Nanobody variants against the Bacteroidota UPF0102 protein DEP77_04100

This site on the UPF0102 protein mixes aromatic side chains, acidic groups and the backbone of a β-strand. A binder had to cover the rings while finding polar partners for the rest. All structures and binding effects described here were computed, not measured.

Target: MSKSNSKSETGKFGEDEAALFLVNKGYEILHRNWRCGKDELDIVALHDEILVVVEVKTRTGTAFGMPWESVDDRKQQAIERAALTYLEAFAIDRDLRFDIVSIIVSPDKDVWIDHIENAFVP

Starting nanobody: QVQLQESGGGLVQPGGSLTLSCAASGYTSSIDESGWFRQAPGKENEGVAAISVATGSTTYADSVKGRFTISRDNAKDTVYLRMNSLKPEDTAIYYCASRVKRRSGRVGTIYWGQGTQVTVSS

Modelled complex:
């Protein structure tokens, strides 16, 4: 598995924007791009005593005309497995929550952020 | 900062009509665009209609063109979705959404209402 480019420039931009957004909402970022085998957790954060695993989705377009983001069942299961491994690796005894942060970059360079809390449950 | 409250949902016969309302409160002067989304049981959400605050320009999903009309009362910060010729496949939870852009920045946030149920049943 060669790592010639694990993230595009757009993906990196989106993850940076999501992290800043979350920090401004009072989240404490613990890790970014934490790897567990083939799987990756985009952002792991603490908020209100809850460990929040955040999947970041970045796309271009308009906010309206596009549905809010979701994560398919296979991807959900991968994130859940990685999150449980994360809890174990760091001996964390806290509730889990899974969020999506959608970053939408419009053609005029405006950025729209949609934070979907509890986007899925294990 | 912006709160959205939908109303006007309910049970209606095929071919009937309903008008949904979405009242915005809080920091409403920064609302840039508003729209309606819907989610049917077991399906992904879809965009239904959107309206620009500045221009009044509207867009519609193909499935509702000619049957649904979005409009906005700027004085009341209220967006309406008039739904005519309703079909069983229009059954869904309807969500109002508004995007808000900070005056000095190019980063904005999308706010969602709680949803209102529309059921079209014979």
């Amino acid at each position: 598995m060669s790592k010639s480019n694990s993230k595009s420039e757009t993906g990196k931009f989106g993850e940076d924007e999501a992290a800043l957004f979350l920090v401004n909402k009072g989240y404490e970022i613990l890790h970014r791009n934490w790897r567990c085998g083939k799987d990756e957790l985009d952002i792991v954060a603490l908020h209100d005593e809850i460990l929040v695993v955040v999947e970041v989705k970045t796309r271009t377009g308009t906010a309206f005309g596009m549905p809010w983001e979701s994560v398919d069942d296979r991807k959900q299961q991968a994130i859940e497995r990685a999150a449980l491994t994360y809890l174990e690796a760091f001996a964390i005894d806290r509730d889990l929550r899974f969020d999506i942060v959608s970053i939408i970059v419009s053609p005029d360079k405006d950025v729209w952020i949609d934070h979907i809390e509890n986007a899925f449950v294990p | 900062q912006v709160q959205l409250q939908e109303s006007g949902g309910g049970l209606v016969q095929p071919g009937g009509s309903l008008t949904l309302s979405c009242a915005a409160s809080g920091y409403t002067s920064s609302i840039d665009e508003s729209g309606w989304f819907r989610q049917a049981p077991g399906k992904e959400n879809e965009g239904v209609a959107a309206i620009s605050v500045a221009t009044g320009s509207t867009t519609y999903a193909d499935s509702v063109k000619g049957r649904f009309t979005i409009s906005r009362d700027n004085a009341k910060d209220t967006v309406y979705l008039r739904m005519n010729s309703l079909k069983p496949e229009d059954t869904a939870i309807y969500y109002c959404a508004s995007r808000v852009k900070r005056r000095s920045g190019r980063v904005g946030t999308i706010y969602w209402g709680q949803g209102t149920q529309v059921t079209v049943s014979s």

Numbering runs sequentially along each chain, without an antibody scheme, and replacements always refer to the binder. In the starting model, CDR3 paired with target V111 and I113, while the other loops and framework helped cover target F64, W68 and W112. The starting nanobody was the first working design, the best so far against which each variant was compared.

1. Relative to the working design, R to K at position 106 and V to M at position 107, both in CDR3, made a much poorer predicted binder. R106 had formed a salt bridge with target D110 and hydrogen bonds to the backbone of D108 and V111, while V107 lay against target I113. No reliable pose emerged. Lysine keeps the charge but lacks arginine's spread of hydrogen-bond donors, which may have mattered, although methionine could also have been responsible.

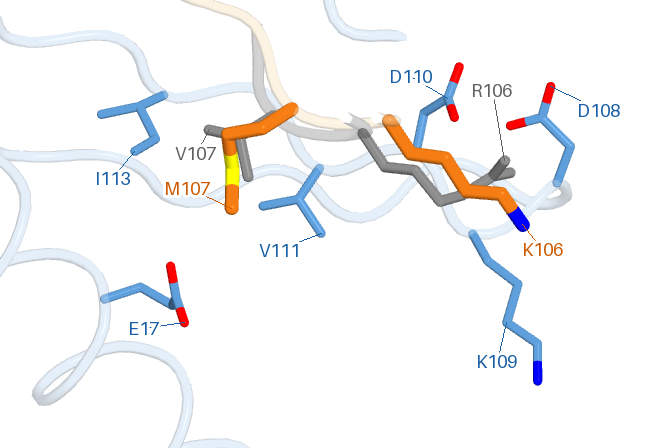
R to K at 106 and V to M at 107 near target D108, D110, V111 and I113, with old side chains gray, new ones orange and target residues blue. In every panel, a dashed line is a polar contact in that particular model; the discussion ignores those that don't recur across predictions.

2. T to A at position 109, in CDR3, strongly disfavored predicted binding. The threonine had only grazed target F21, W112 and I113, yet the variant could not be placed with confidence. Such light contacts did not explain so large a loss.

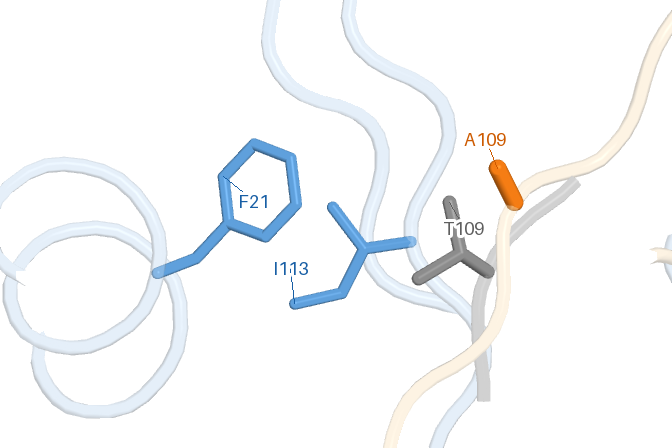
T to A at 109, with target F21 and I113.

3. With G to A at position 108 and T to L at position 109, the binder appeared to fall far short of the working design in the model. G108 had hydrogen-bonded through its backbone to target V111 and I113, with T109 near target F21. The new pose was uncertain. Added bulk may have crowded this strand pairing.

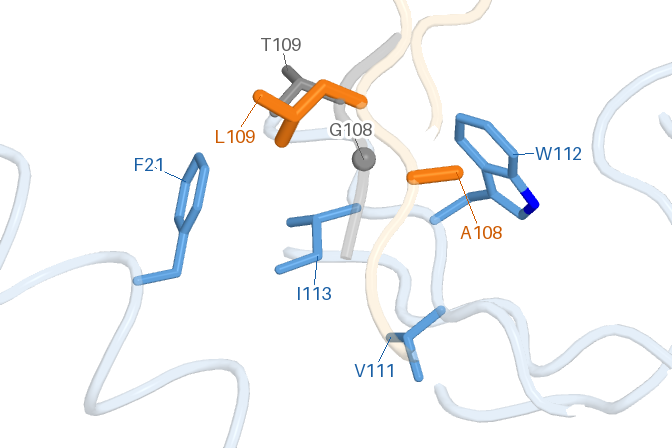
G to A at 108 and T to L at 109, overlaid on the earlier pose near target F21, V111 and I113.

4. S to E at position 98 and G to I at position 108, both in CDR3, gave a roughly equivalent predicted binder. S98 had brushed target F64, whereas E98 found no stable partner. The pose changed: I108 packed against target D114 and I116, and its backbone bonds went to H115 and E117 instead of V111 and I113. A larger residue thus seemed compatible with pairing farther along the strand. The working design was retained.

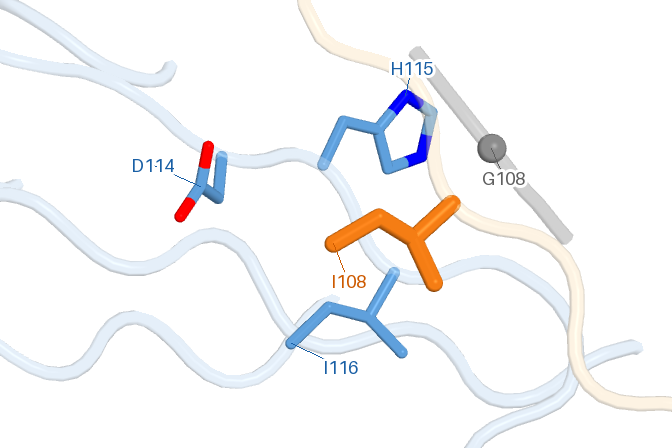
G to I at 108, with the old binder overlaid on the new pose near target D114, H115 and I116.

5. E to Y at position 33 and G to W at position 35, in CDR1, weighed heavily against predicted binding. E33 had rested on target F64, with G35 just touching it. No dependable complex resulted, perhaps because two new rings overfilled the space that phenylalanine occupied.

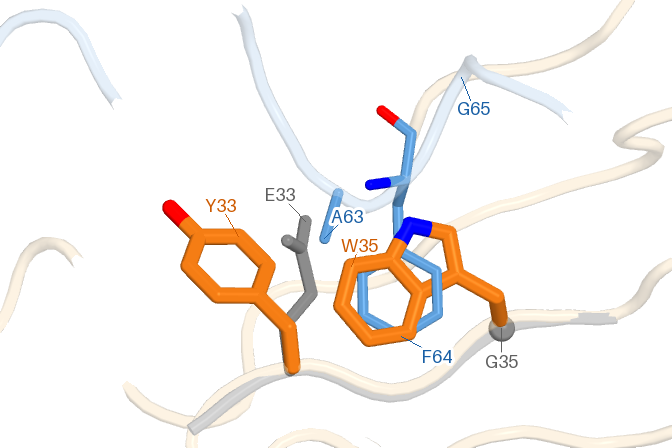
E to Y at 33 and G to W at 35, overlaid on the earlier pose near target A63, F64 and G65.

6. With R to L at position 102 and T to A at position 109, both in CDR3, the binder was predicted to outbind the working design. R102 had lacked a steady partner, but L102 lightly touched target F21, and A109 now packed against that ring. Since the alanine alone had fared badly, the leucine made the difference, possibly by giving F21 a nonpolar neighbor in place of a charge. Both were carried forward.

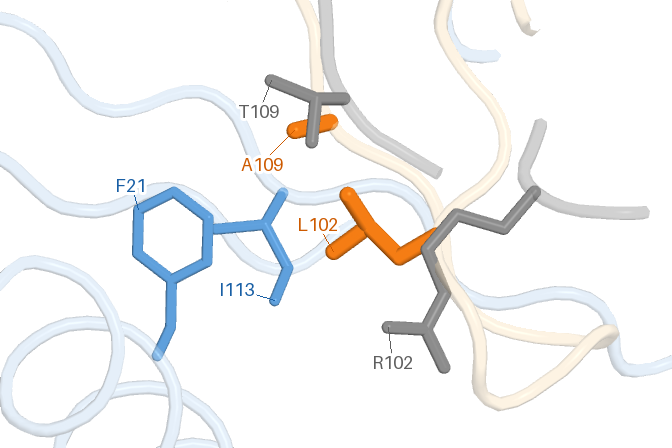
R to L at 102 and T to A at 109, with target F21 and I113.

7. Three CDR3 replacements, R to W at position 99, V to Y at position 100 and A to V at position 109, made a far poorer predicted binder. R99 had covered target F64 and W112, V100 had skimmed that tryptophan, and A109 had met target F21. The variant had no trustworthy pose. Crowding was plausible but could not be traced to one residue.

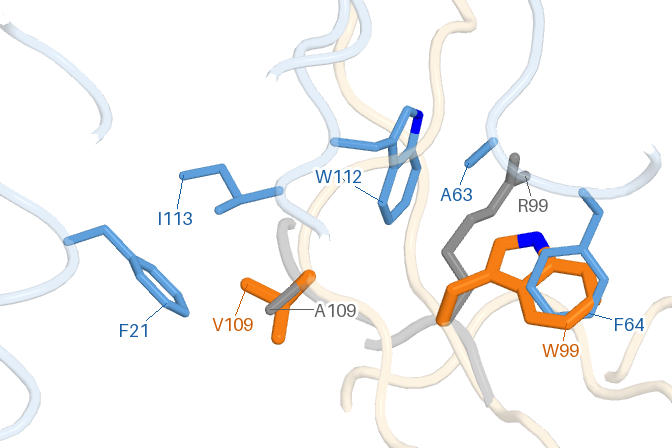
R to W at 99 and A to V at 109, overlaid on the earlier pose near target F21, F64 and W112.

8. E to D at position 33 in CDR1, with I to T at position 110 in CDR3, sharply disfavored predicted binding. E33 had leaned on target F64, while I110 packed against target A63 and D114 and paired with the backbone of I113. The model settled on no clear pose. Both replacements removed nonpolar surface, which may have loosened the packing.

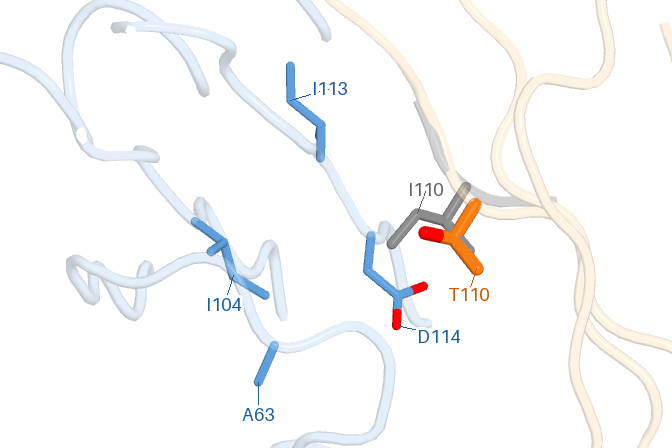
I to T at 110, with target A63, I104, I113 and D114.

9. With E to D at position 33, G to Y at position 35 and I to E at position 110, the binder was expected to underperform the working design badly. The old contacts with target F64, A63 and D114 gave way to an uncertain pose. A glutamate beside target D114 might be repelled, though the CDR1 replacements could also have contributed.

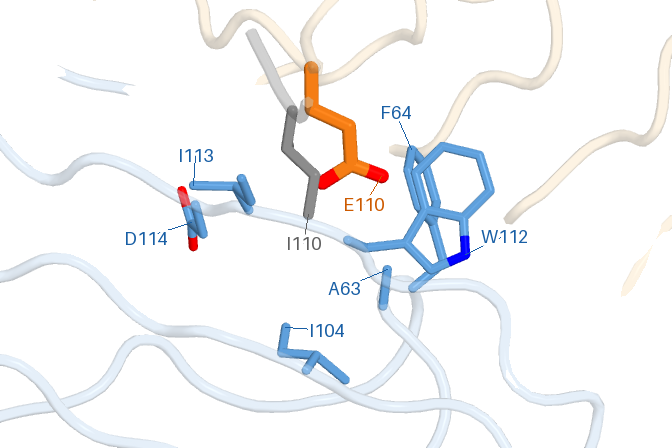
I to E at 110, overlaid on the earlier pose near target A63, I113 and D114.

10. A to Y at position 109 and I to K at position 110 made a much weaker predicted binder, with no credible pose. Tyrosine may have been too large for alanine's place against target F21. Lysine could in principle complement target D114, but it put a charge where isoleucine had packed against target A63.

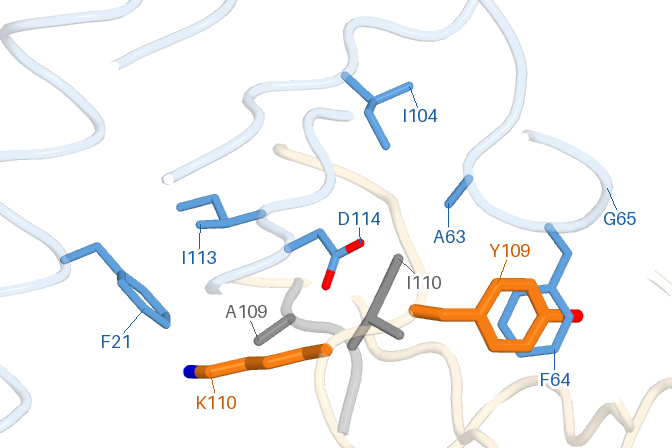
A to Y at 109 and I to K at 110, overlaid on the earlier pose near target F21, A63 and D114.

11. K to R at position 101, in CDR3, favored predicted binding. In the working design, K101 had packed against target W112 without the salt bridge to D110 seen at the start. R101 made both contacts, probably because its long side chain and flat charged tip could lie along the ring and reach the carboxylate. Binder F37 also gained contact with target G65. The replacement was kept.

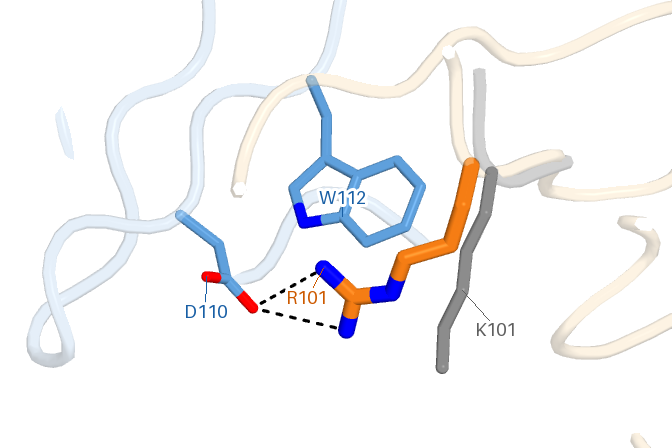
K to R at 101, with target D110 and W112.

12. With A to I at position 50 in CDR2, plus R to F at position 99 and V to T at position 107 in CDR3, the binder appeared to outbind the working design in the model. I50 packed against target F64, which alanine had hardly reached. F99 kept arginine's contact with target W112 but exchanged F64 for A63. T107 sat against target I113, where valine had by then made only glancing contact.

Elsewhere, binder T59 took up contact with target F64 as binder E33 and A97 lost it. Binder F37 shifted from target G65 to A63, and binder I110 met target W112. Better nonpolar cover of the rings was a plausible cause, with no single replacement isolated. All three entered the working design.

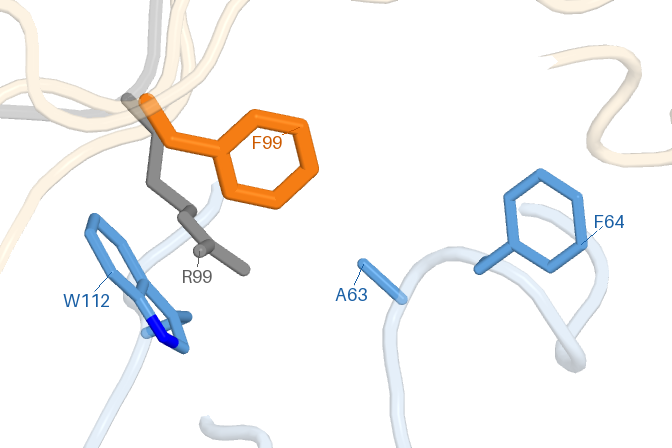
R to F at 99, with target A63, F64 and W112.

13. T to H at position 107 and I to M at position 110 made a poorer predicted binder. H107 gave up threonine's packing on target I113 for contact with V111 and a hydrogen bond to E17. M110 kept the backbone bond to target I113 but packed against A63 and D114 instead of W112. The new hydrogen bond apparently did not repay the altered packing.

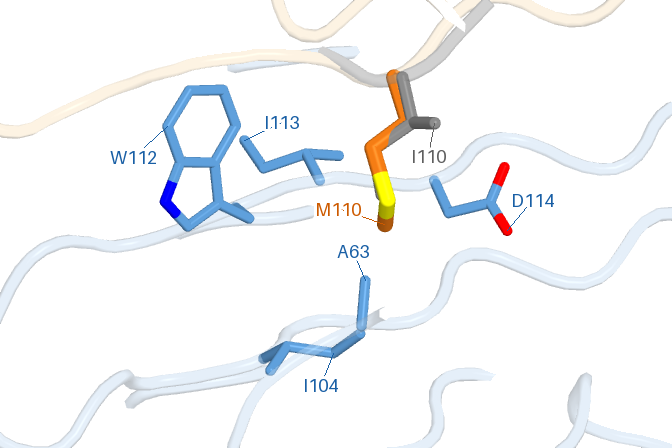
I to M at 110, with target A63, W112, I113 and D114.

14. V to F at position 100, A to W at position 109 and I to M at position 110 greatly disfavored predicted binding. The old residues had touched target W112, F21 and I113; the new ones could not be reliably positioned. Methionine had allowed a pose in the previous variant, so suspicion fell on the added rings.

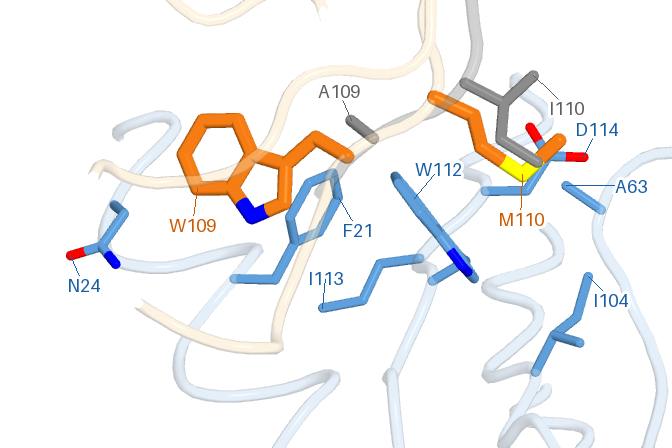
A to W at 109 and I to M at 110, with target F21, W112 and I113.

15. With F to V at position 99 and A to R at position 109, the binder was predicted to trail the working design by a wide margin, and its pose was unresolved. Valine offered less surface than phenylalanine for target A63 and W112, while arginine brought bulk and charge toward target F21. Either could have accounted for the loss.

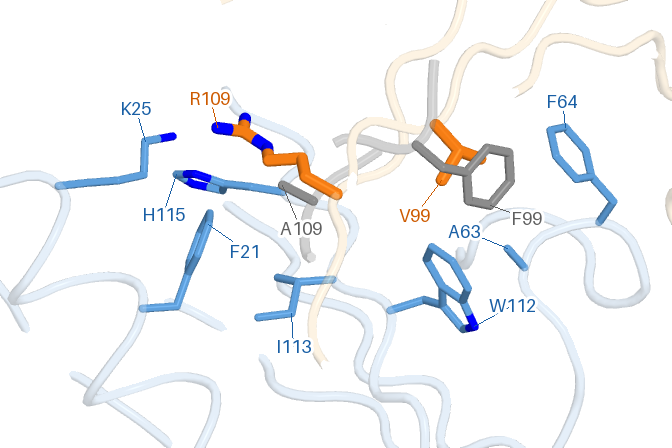
F to V at 99 and A to R at 109, with target F21, A63 and W112.

16. S to Y at position 29 and D to N at position 32, in CDR1, made a better predicted binder. Neither residue at 29 held a target contact. N32 packed against target W112, which aspartate had only brushed, and binder R106 gained contact with target K109. A neutral amide may suit the ring better than a carboxylate, but an indirect effect of tyrosine was not excluded. Both were retained.

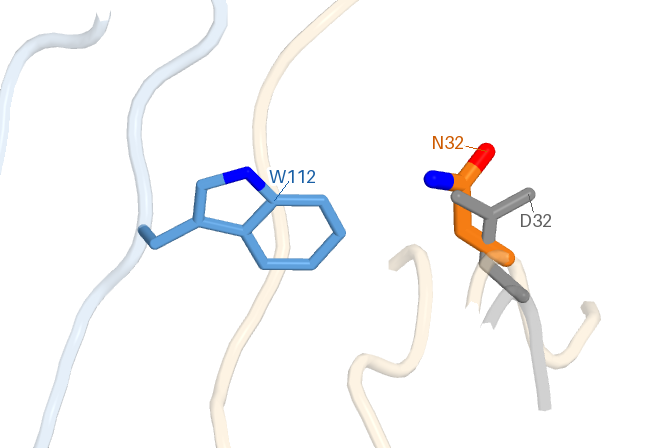
D to N at 32, with target W112.

The best design overall combined variants 6, 11, 12 and 16. It had a confidently modelled interface and was predicted to bind far better than the start.

Final nanobody: QVQLQESGGGLVQPGGSLTLSCAASGYTYSINESGWFRQAPGKENEGVAIISVATGSTTYADSVKGRFTISRDNAKDTVYLRMNSLKPEDTAIYYCASFVRLRSGRTGAIYWGQGTQVTVSS

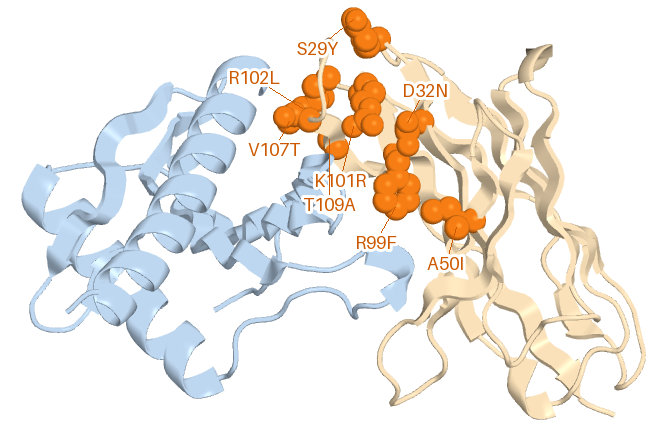
The whole final complex, with the target pale blue, the binder pale orange and side chains differing from the start as orange spheres.

The predictions favored a CDR3 paired with the backbone of target V111 and I113 through binder R106, G108 and I110, flanked by packing on aromatic rings. Target W112 was covered by binder N32, F99, R101 and I110, and target F64 by binder F37, I50 and T59. Target F21 was best served by leucine at 102 together with alanine at 109. In the framework, binder N45, Y95 and W112 held target W68, and that binder tryptophan also hydrogen-bonded to target D114. Arginines suited the acidic groups, with binder R101 and R106 meeting target D110 and binder R103 meeting target E17.

The predictions argued against large residues at binder positions 35, 100 and 109, against giving up isoleucine at 110, and against alanine at 109 without the accompanying leucine. Except for the last, these cautions rested on combined replacements and were less certain for any one position.